# Fitting a minibinder to a LytTR-type domain

Picture a surface in two parts: a stretch of strand running into a loop, and beside it a helix carrying both aromatic and charged side chains. That was the patch covered by a 94-residue helical minibinder on our target, an HTH LytTR-type domain-containing protein from Bacteroidota.

The target sequence: MKKFNIFLPTKKGKFGTDLKHVLYFESLGDSDYMVLNNDEKIELLMDVDELEQMLWYHGFFRITKNYLINLESVQLIFPGNNPKIVLENGKEIFVPQNRRTELFKSLEVVYQMQETLC

The starting binder: QLIIFESPEEVQKALSKFVDKYGLSSSLKKKFKKVLKKFDEKMSVAKFVKEVLRIIAESLNDDEFLDFIEKRIDKNPKAGIKYLLRLLEHWARN

Structure prediction before any mutation:
Amino acid sequence: MKKFNIFLPTKKGKFGTDLKHVLYFESLGDSDYMVLNNDEKIELLMDVDELEQMLWYHGFFRITKNYLINLESVQLIFPGNNPKIVLENGKEIFVPQNRRTELFKSLEVVYQMQETLC
Amino acid sequence: QLIIFESPEEVQKALSKFVDKYGLSSSLKKKFKKVLKKFDEKMSVAKFVKEVLRIIAESLNDDEFLDFIEKRIDKNPKAGIKYLLRLLEHWARN
């Protein structure tokens, strides 16, 4: 992922980060969170729906209604009856069967871009 | 933390634990043993990894995973090896 700084609203003011440090966004009922590769979890004043729209072309994938993940942070997709992914920090997220095909296609695009930019 | 298995012996040990943990049929165990023997003799590392993943995907009835992982191995064999070893390591721990 190329460097791309974003600034997101939080209760403590705008939080700035490079998108490459973001592992995923998580919706937990009343609040939505950004999780970074240094294990910081930052409460946002935006929801995952708004984040999905903002990050549409930046390598993020809406895996469930609760999770918007950075495809570059995916380390493993399990085969078989337990379709889940493992992210760089060990986070495991269930992959609904109706999202698997699009997830695989999206990962192929991201991997192709990484290989081209090397 | 990732534990990287970079020798054939380490991959063989991880595969044996997988076979034991999931109670695979004797025919599948024989398929794994044949692939391990071919790797020792003349098989490239990339071909070995693809054969092991194919056996795993077939035993789990997951052709979509197989297609995905084979494309990744073909384009980046080192990434494919890491993918297999991390999968086996995860199952060995859980």

Every structure and binding outcome here was computed, and none was checked by experiment.

At the start, binder helix 4 lay against the target helix from R100 to Y111, helix 5 covered the target strand from Q75 to F78, and the end of helix 3 met the target loop at P79 and G80. A script chose the substitutions, making each step on the best design so far, which we will call the template.

## 1. E64Q

The E64Q variant was compared with the template, and its predicted binding was judged equivalent. In helix 4, E64 had formed a salt bridge with target R100, hydrogen-bonded to target T101 and leaned on target T101 and F104. Glutamine offered a similar shape without the charge, but its placement was uncertain, so we could not tell which contacts survived. The template stayed.

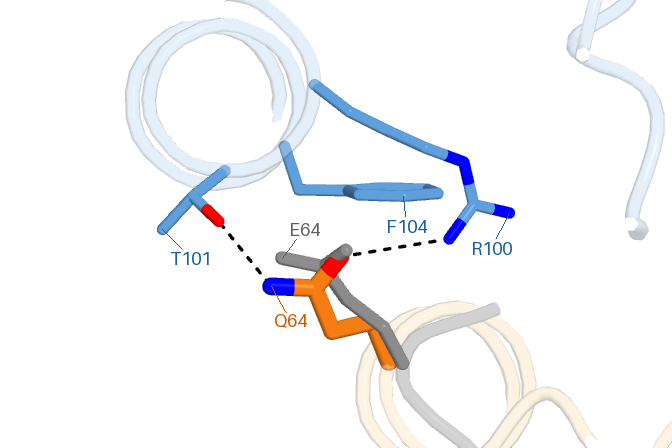
E64Q beside target R100, T101 and F104, with the old side chain gray, the new one orange and the target residues blue. These views use one predicted model apiece and draw its polar contacts as dashes; the description keeps to bonds found in a majority of the models.

## 2. D62Q, E64K, F68L and R72F

With D62Q, E64K, F68L and R72F, the binder performed worse than the template in the prediction. Both acids had paired with target R100, F68 had rested on target F104, L107, E108 and Y111, and R72 had also met that tyrosine. No reliable arrangement emerged. Removing two acids and putting lysine near an arginine plausibly hurt, though no single substitution could be blamed. The set was dropped.

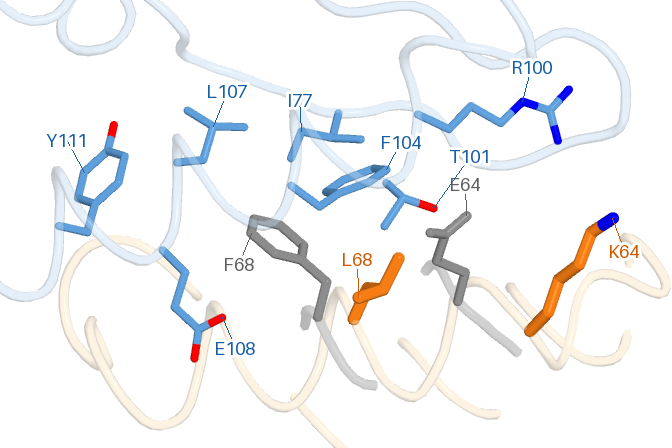
F68L and E64K with target R100, F104, L107, E108 and Y111.

## 3. I69M

Consider I69M, which tended to improve modelled binding. Neither side chain at this helix 4 position held a steady contact with the target, and elsewhere binder L87 lost touch with target L76. The contacts did not explain the gain, although flexible methionine may have adjusted the binder's own packing. M69 entered the template.

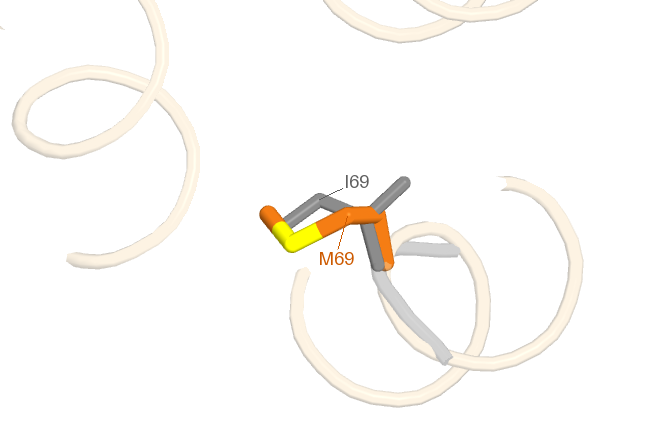
I69M, with no target residue near enough to be drawn.

## 4. L87R

For L87R, the predicted effect on binding was strongly unfavorable. From helix 5, L87 had sat against the ring of target F78. The arginine could not be placed with confidence, but a long, charged side chain was probably a poor match for that nonpolar spot. Leucine stayed.

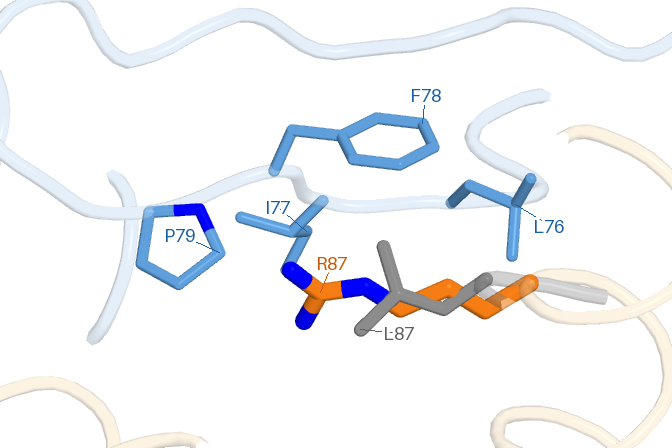
L87R with target L76, I77, F78 and P79.

## 5. D62I, E64Q, F65N and Y83F

Weighed against the template, the variant carrying D62I, E64Q, F65N and Y83F was predicted to bind far worse. It gave up both acidic partners of target R100, the ring that had covered target P79, and the hydroxyl that had bonded to the backbone of target I77. Its own contacts were unresolved. Since E64Q alone had been neutral on an earlier template, suspicion fell on the other three or the combination. None was kept.

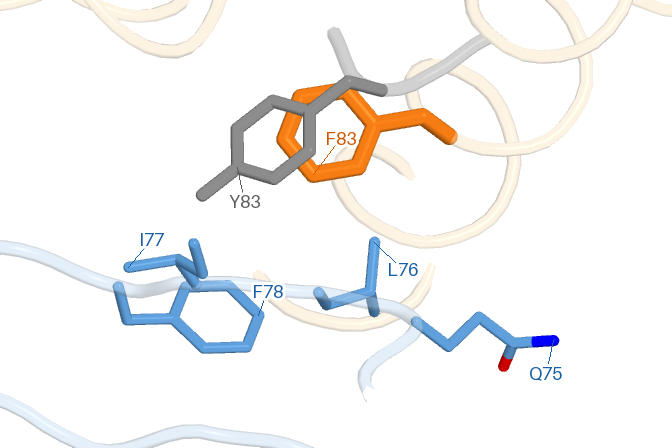
Y83F with target Q75, L76, I77 and F78.

## 6. L60H

Against the modelled target, L60H performed better than the template. At this helix 3 position, histidine touched target P79 and G80, just as leucine had. A flat, partly polar ring may have suited the proline and the exposed loop backbone, but the unchanged partners left the reason open. H60 was carried forward.

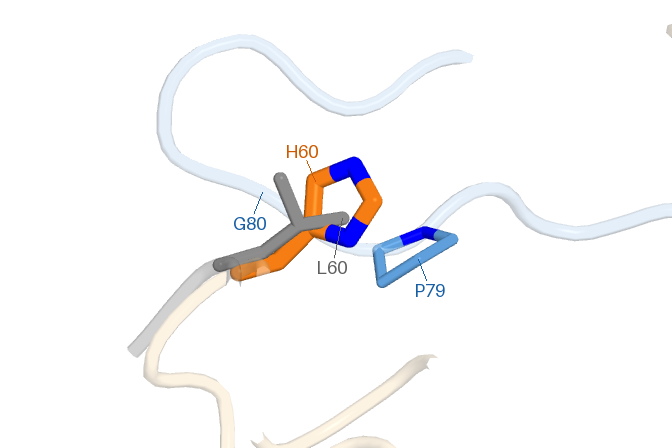
L60H beside target P79 and G80.

## 7. E64R, F68M, N76G and R86E

Take E64R, F68M, N76G and R86E, which together worsened predicted binding sharply. E64 had paired with target R100, F68 had bridged target I77 and the target helix, N76 had hydrogen-bonded to target E115, and R86 had lain on target Q75 and L76. The variant had no trustworthy pose. Repulsion between arginines and loss of the central ring were both plausible causes. The template stood.

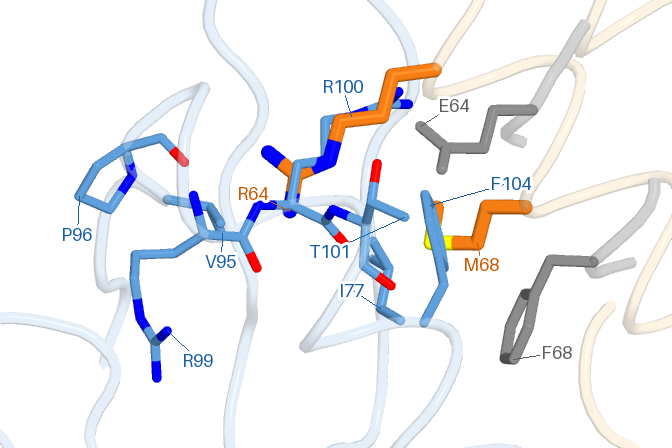
F68M and E64R laid onto the earlier design's pose, near target I77, R99, R100, T101 and F104.

## 8. L87T

The computed effect of L87T on binding was strongly unfavorable. Leucine had reached target F78, while the position of the threonine remained uncertain. In this template, a shorter and more polar side chain may have covered that ring too poorly. Leucine was retained.

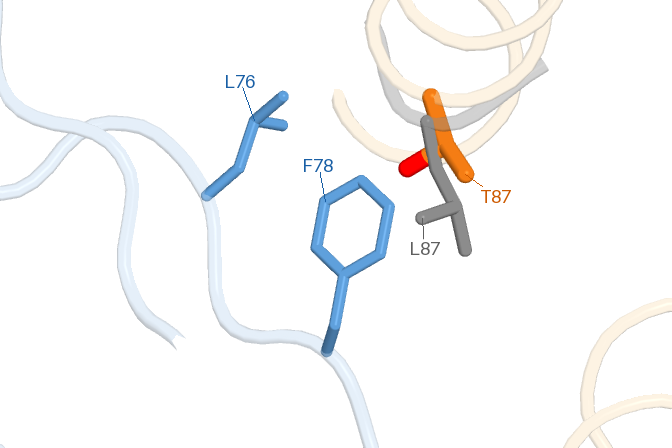
L87T with target L76 and F78.

## 9. R86T

The R86T variant was assessed against the template, and its predicted binding was judged worse. Threonine still met target Q75 and L76 from helix 5, but binder R72 lost a salt bridge with target E115. That distant loss hinted at a shift in how the binder sat, since the local partners offered no explanation. R86 stayed.

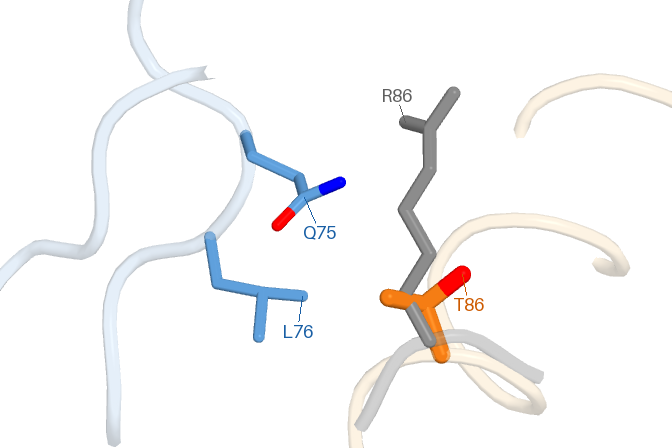
R86T with target Q75 and L76.

## 10. Y83L and H90Y

The variant with Y83L and H90Y outperformed the template in predicted binding. In helix 5, L83 gave up tyrosine's hydrogen bond to the backbone of target I77 and only grazed the strand, while binder F65 gained contact with that isoleucine. Y90 kept histidine's contacts with target L76, F78 and E92 and added a hydrogen bond to target K84. Its longer reach may have helped, though neither substitution was tested alone. Both were adopted.

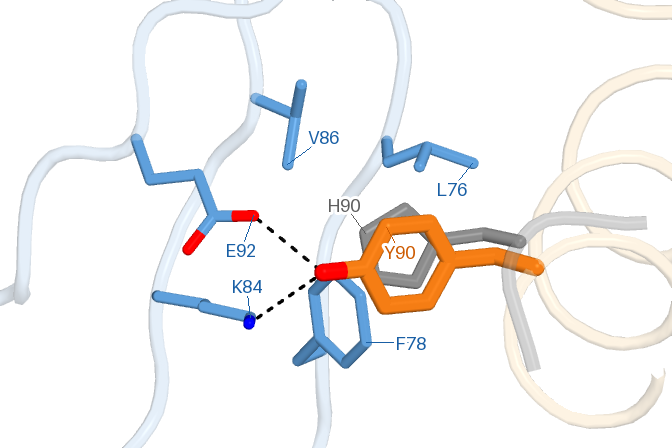
H90Y among target L76, F78, K84, V86 and E92.

## 11. R72Y

Now consider R72Y, which left modelled binding about where it was. Tyrosine preserved the helix 4 contact with target Y111 but gave up the salt bridge to target E115. Binder N76 also let go of that glutamate, while binder L83 picked up target L76. The salt bridge therefore looked dispensable. The template did not change.

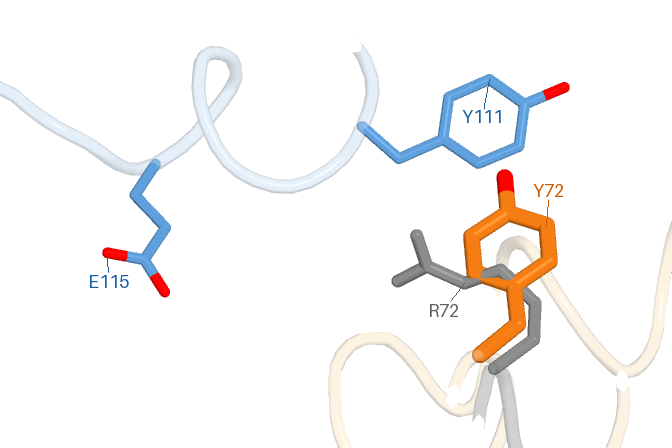
R72Y with target Y111 and E115.

## 12. W91F

For W91F, the expected effect on binding was unfavorable. Tryptophan in helix 5 had spanned target F78 and P79, whereas phenylalanine reached only the first. The smaller ring probably buried less of this nonpolar patch, and W91 remained.

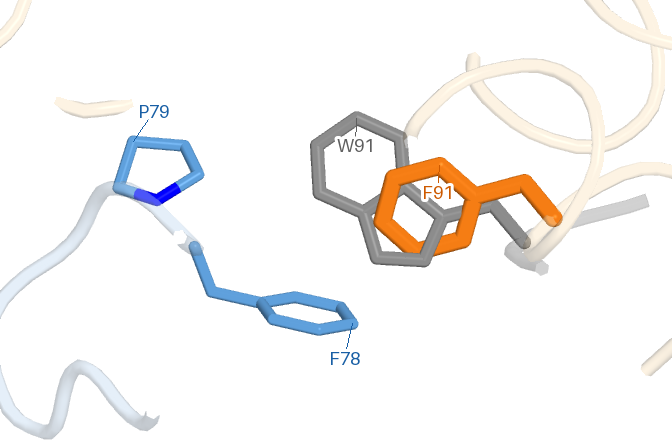
W91F beside target F78 and P79.

## 13. L2Y, N76D, L83V and R86L

Set against the template, the combination of L2Y, N76D, L83V and R86L was judged worse in predicted binding. Positions 2 and 83 had little target contact before or after. D76 lost asparagine's hydrogen bond to target E115, perhaps because the two acids repelled, and L86 kept target Q75 but lost target L76. Binder F65 also left target I77, and binder R72 lost its salt bridge. The blame could not be divided, and all four were discarded.

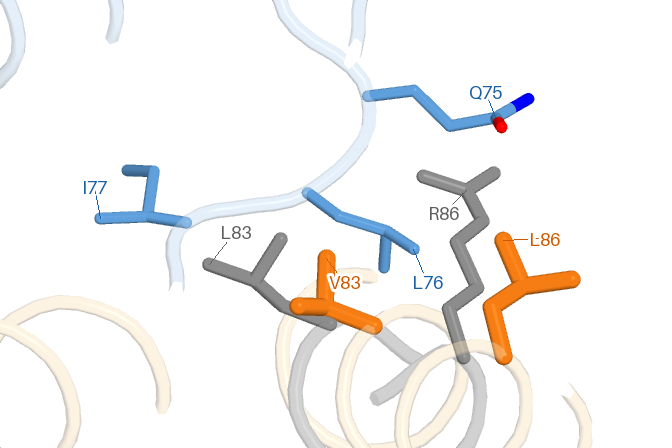
R86L and L83V with target Q75, L76 and I77.

## 14. F65W, K71R and R72V

With F65W, K71R and R72V in helix 4, the binder performed better than the template in the calculation. W65 stayed on target P79 and hydrogen-bonded to the backbone of target I77, something phenylalanine's ring could not do. R71 settled against target E108, which lysine had only brushed, and V72 kept target Y111 without the old salt bridge.

Nearby, binder K75 gained a salt bridge to target E108, and binder N76 switched its hydrogen bond from target E115 to the backbone of target Y111. Binder Y90 lost its bond to target E92. The tryptophan's bond was an appealing explanation, but the credit belonged to all three substitutions, which joined the template.

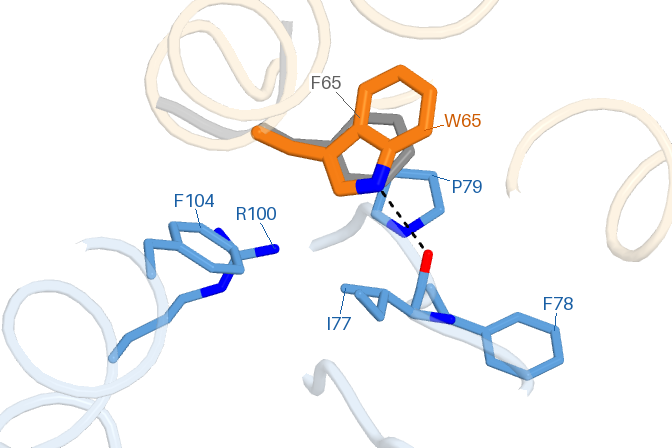
F65W with target I77, F78, P79, R100 and F104.

## 15. V49L, K75R, L87T and N94Q

Take next V49L, K75R, L87T and N94Q, which together tended to improve predicted binding. L49 had no steady target contact, R75 kept target Q112 but lost the salt bridge to target E108, and Q94 just grazed target K84. T87 touched target F78, as leucine had. Around them, binder H60 shifted from target G80 to F78, binder W65 gained packing against target I77, and binder W91 left target P79.

Recall that L87T alone had been strongly unfavorable in step 8. Its surroundings had since changed, including Y90 beside the same target ring, and those changes or its three companions may have made threonine acceptable. That did not show that threonine itself helped. All four were carried forward.

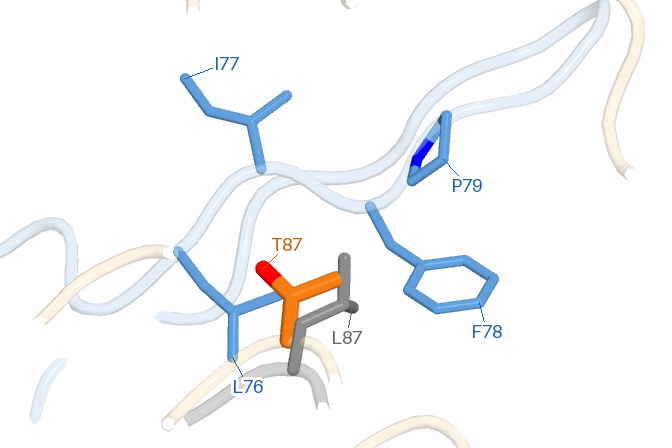
L87T with target L76, I77, F78 and P79.

## 16. R86N

The predicted effect of R86N on binding was essentially null. Asparagine kept the hydrogen bond to the backbone of target Q75 and the contact with target L76, while losing the bond to the glutamine's side chain. Binder F68 and R75 lost target Y111 and Q112, respectively. The remaining hold on the strand apparently sufficed, but the template kept arginine.

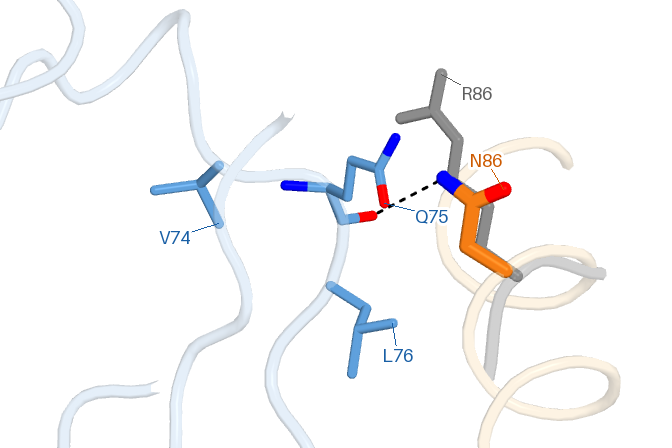
R86N with target V74, Q75 and L76.

## 17. K47D

The K47D variant was compared with the template, and its computed binding came out equivalent. Neither residue at this helix 3 position made steady contact with the target, which probably explained why reversing the charge mattered so little. K47 stayed.

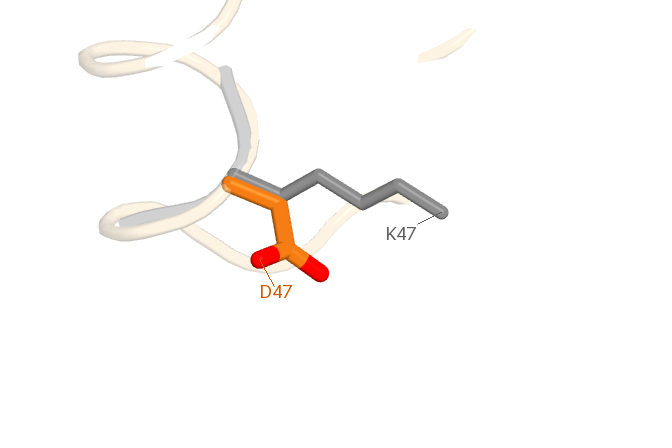
K47D, with no target residue close enough to appear.

## 18. V19L, V35Q and R86N

The variant bearing V19L, V35Q and R86N was predicted to perform worse than the template. N86 made the same contacts as in step 16, and binder F68 again lost target Y111. Positions 19 and 35, in helices 1 and 2, had no lasting target contact. Because R86N alone had been neutral, the other two were implicated, perhaps through the binder's own packing. The set was left behind.

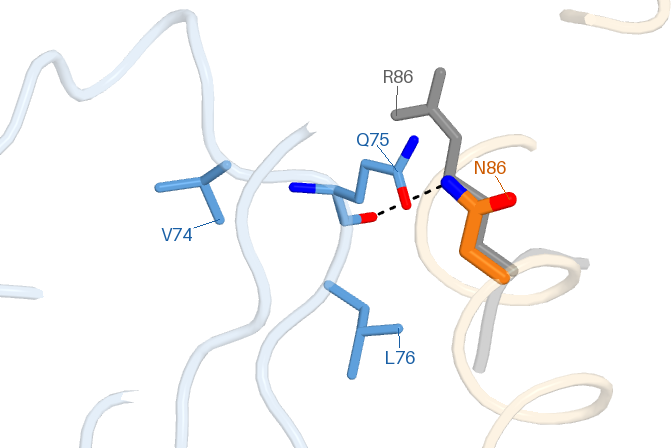
R86N beside target V74, Q75 and L76.

## 19. E6G, L36V and D63E

Consider E6G, L36V and D63E, which together tended to weaken modelled binding. These positions lay in a loop, helix 2 and helix 4, and none steadily touched the target before or after. The contacts gave no explanation, though a looser fold was conceivable. The template was unchanged.

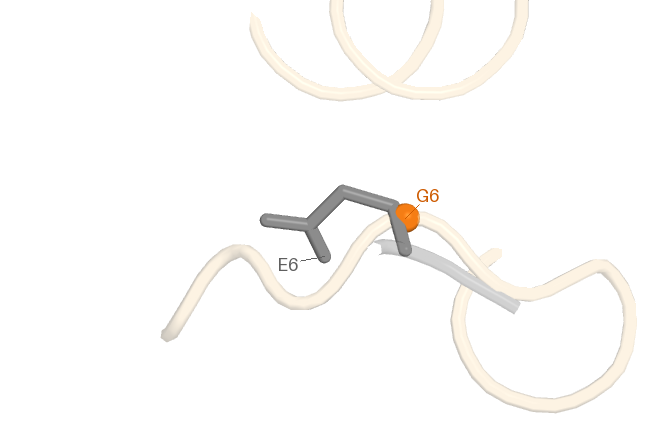
E6G, with no target residue within drawing range.

## What the predictions favored

The best design came from step 15. It carried V49L, L60H, F65W, I69M, K71R, R72V, K75R, Y83L, L87T, H90Y and N94Q, had a confidently modelled interface, and was predicted to bind far better than the start.

Its sequence: QLIIFESPEEVQKALSKFVDKYGLSSSLKKKFKKVLKKFDEKMSVAKFLKEVLRIIAESHNDDEWLDFMERVIDRNPKAGIKLLLRTLEYWARQ

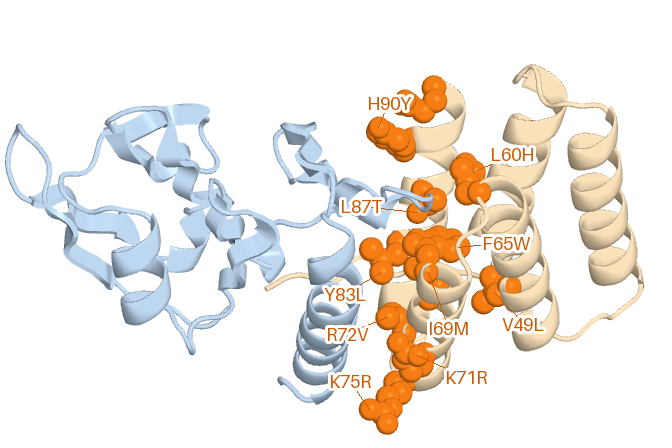
The whole final complex, with the target pale blue, the binder pale orange and the side chains that differ from the start as orange spheres.

So what did this target want? Along its strand and loop, the predictions favored rings on the binder. H60 and W91 lay against target F78, W65 covered target P79 while bonding to the backbone of target I77, and Y90 combined nonpolar packing with hydrogen bonds to target K84 and E92. Single substitutions supported histidine over leucine at 60 and tryptophan over phenylalanine at 91, whereas W65 and Y90 arrived in groups. Position 86 did best with arginine or asparagine, both able to bond to the backbone of target Q75.

Along the target helix, the favored designs kept the acids D62 and E64 facing target R100, and the ring of F68 among target F104, L107 and Y111. That evidence came from contacts and grouped substitutions, and E64 alone tolerated glutamine. Binder R71 paired with target E108, binder N76 bonded to the backbone of target Y111, and position 72 accepted several side chains that could rest against that tyrosine.

The predictions argued against removing both acids or putting a positive charge opposite target R100, against arginine at binder position 87, and against threonine at 86. Threonine at 87 was acceptable only alongside other changes. Even positions without steady target contact moved predicted binding in both directions, so each preference was best trusted in the template where it was found.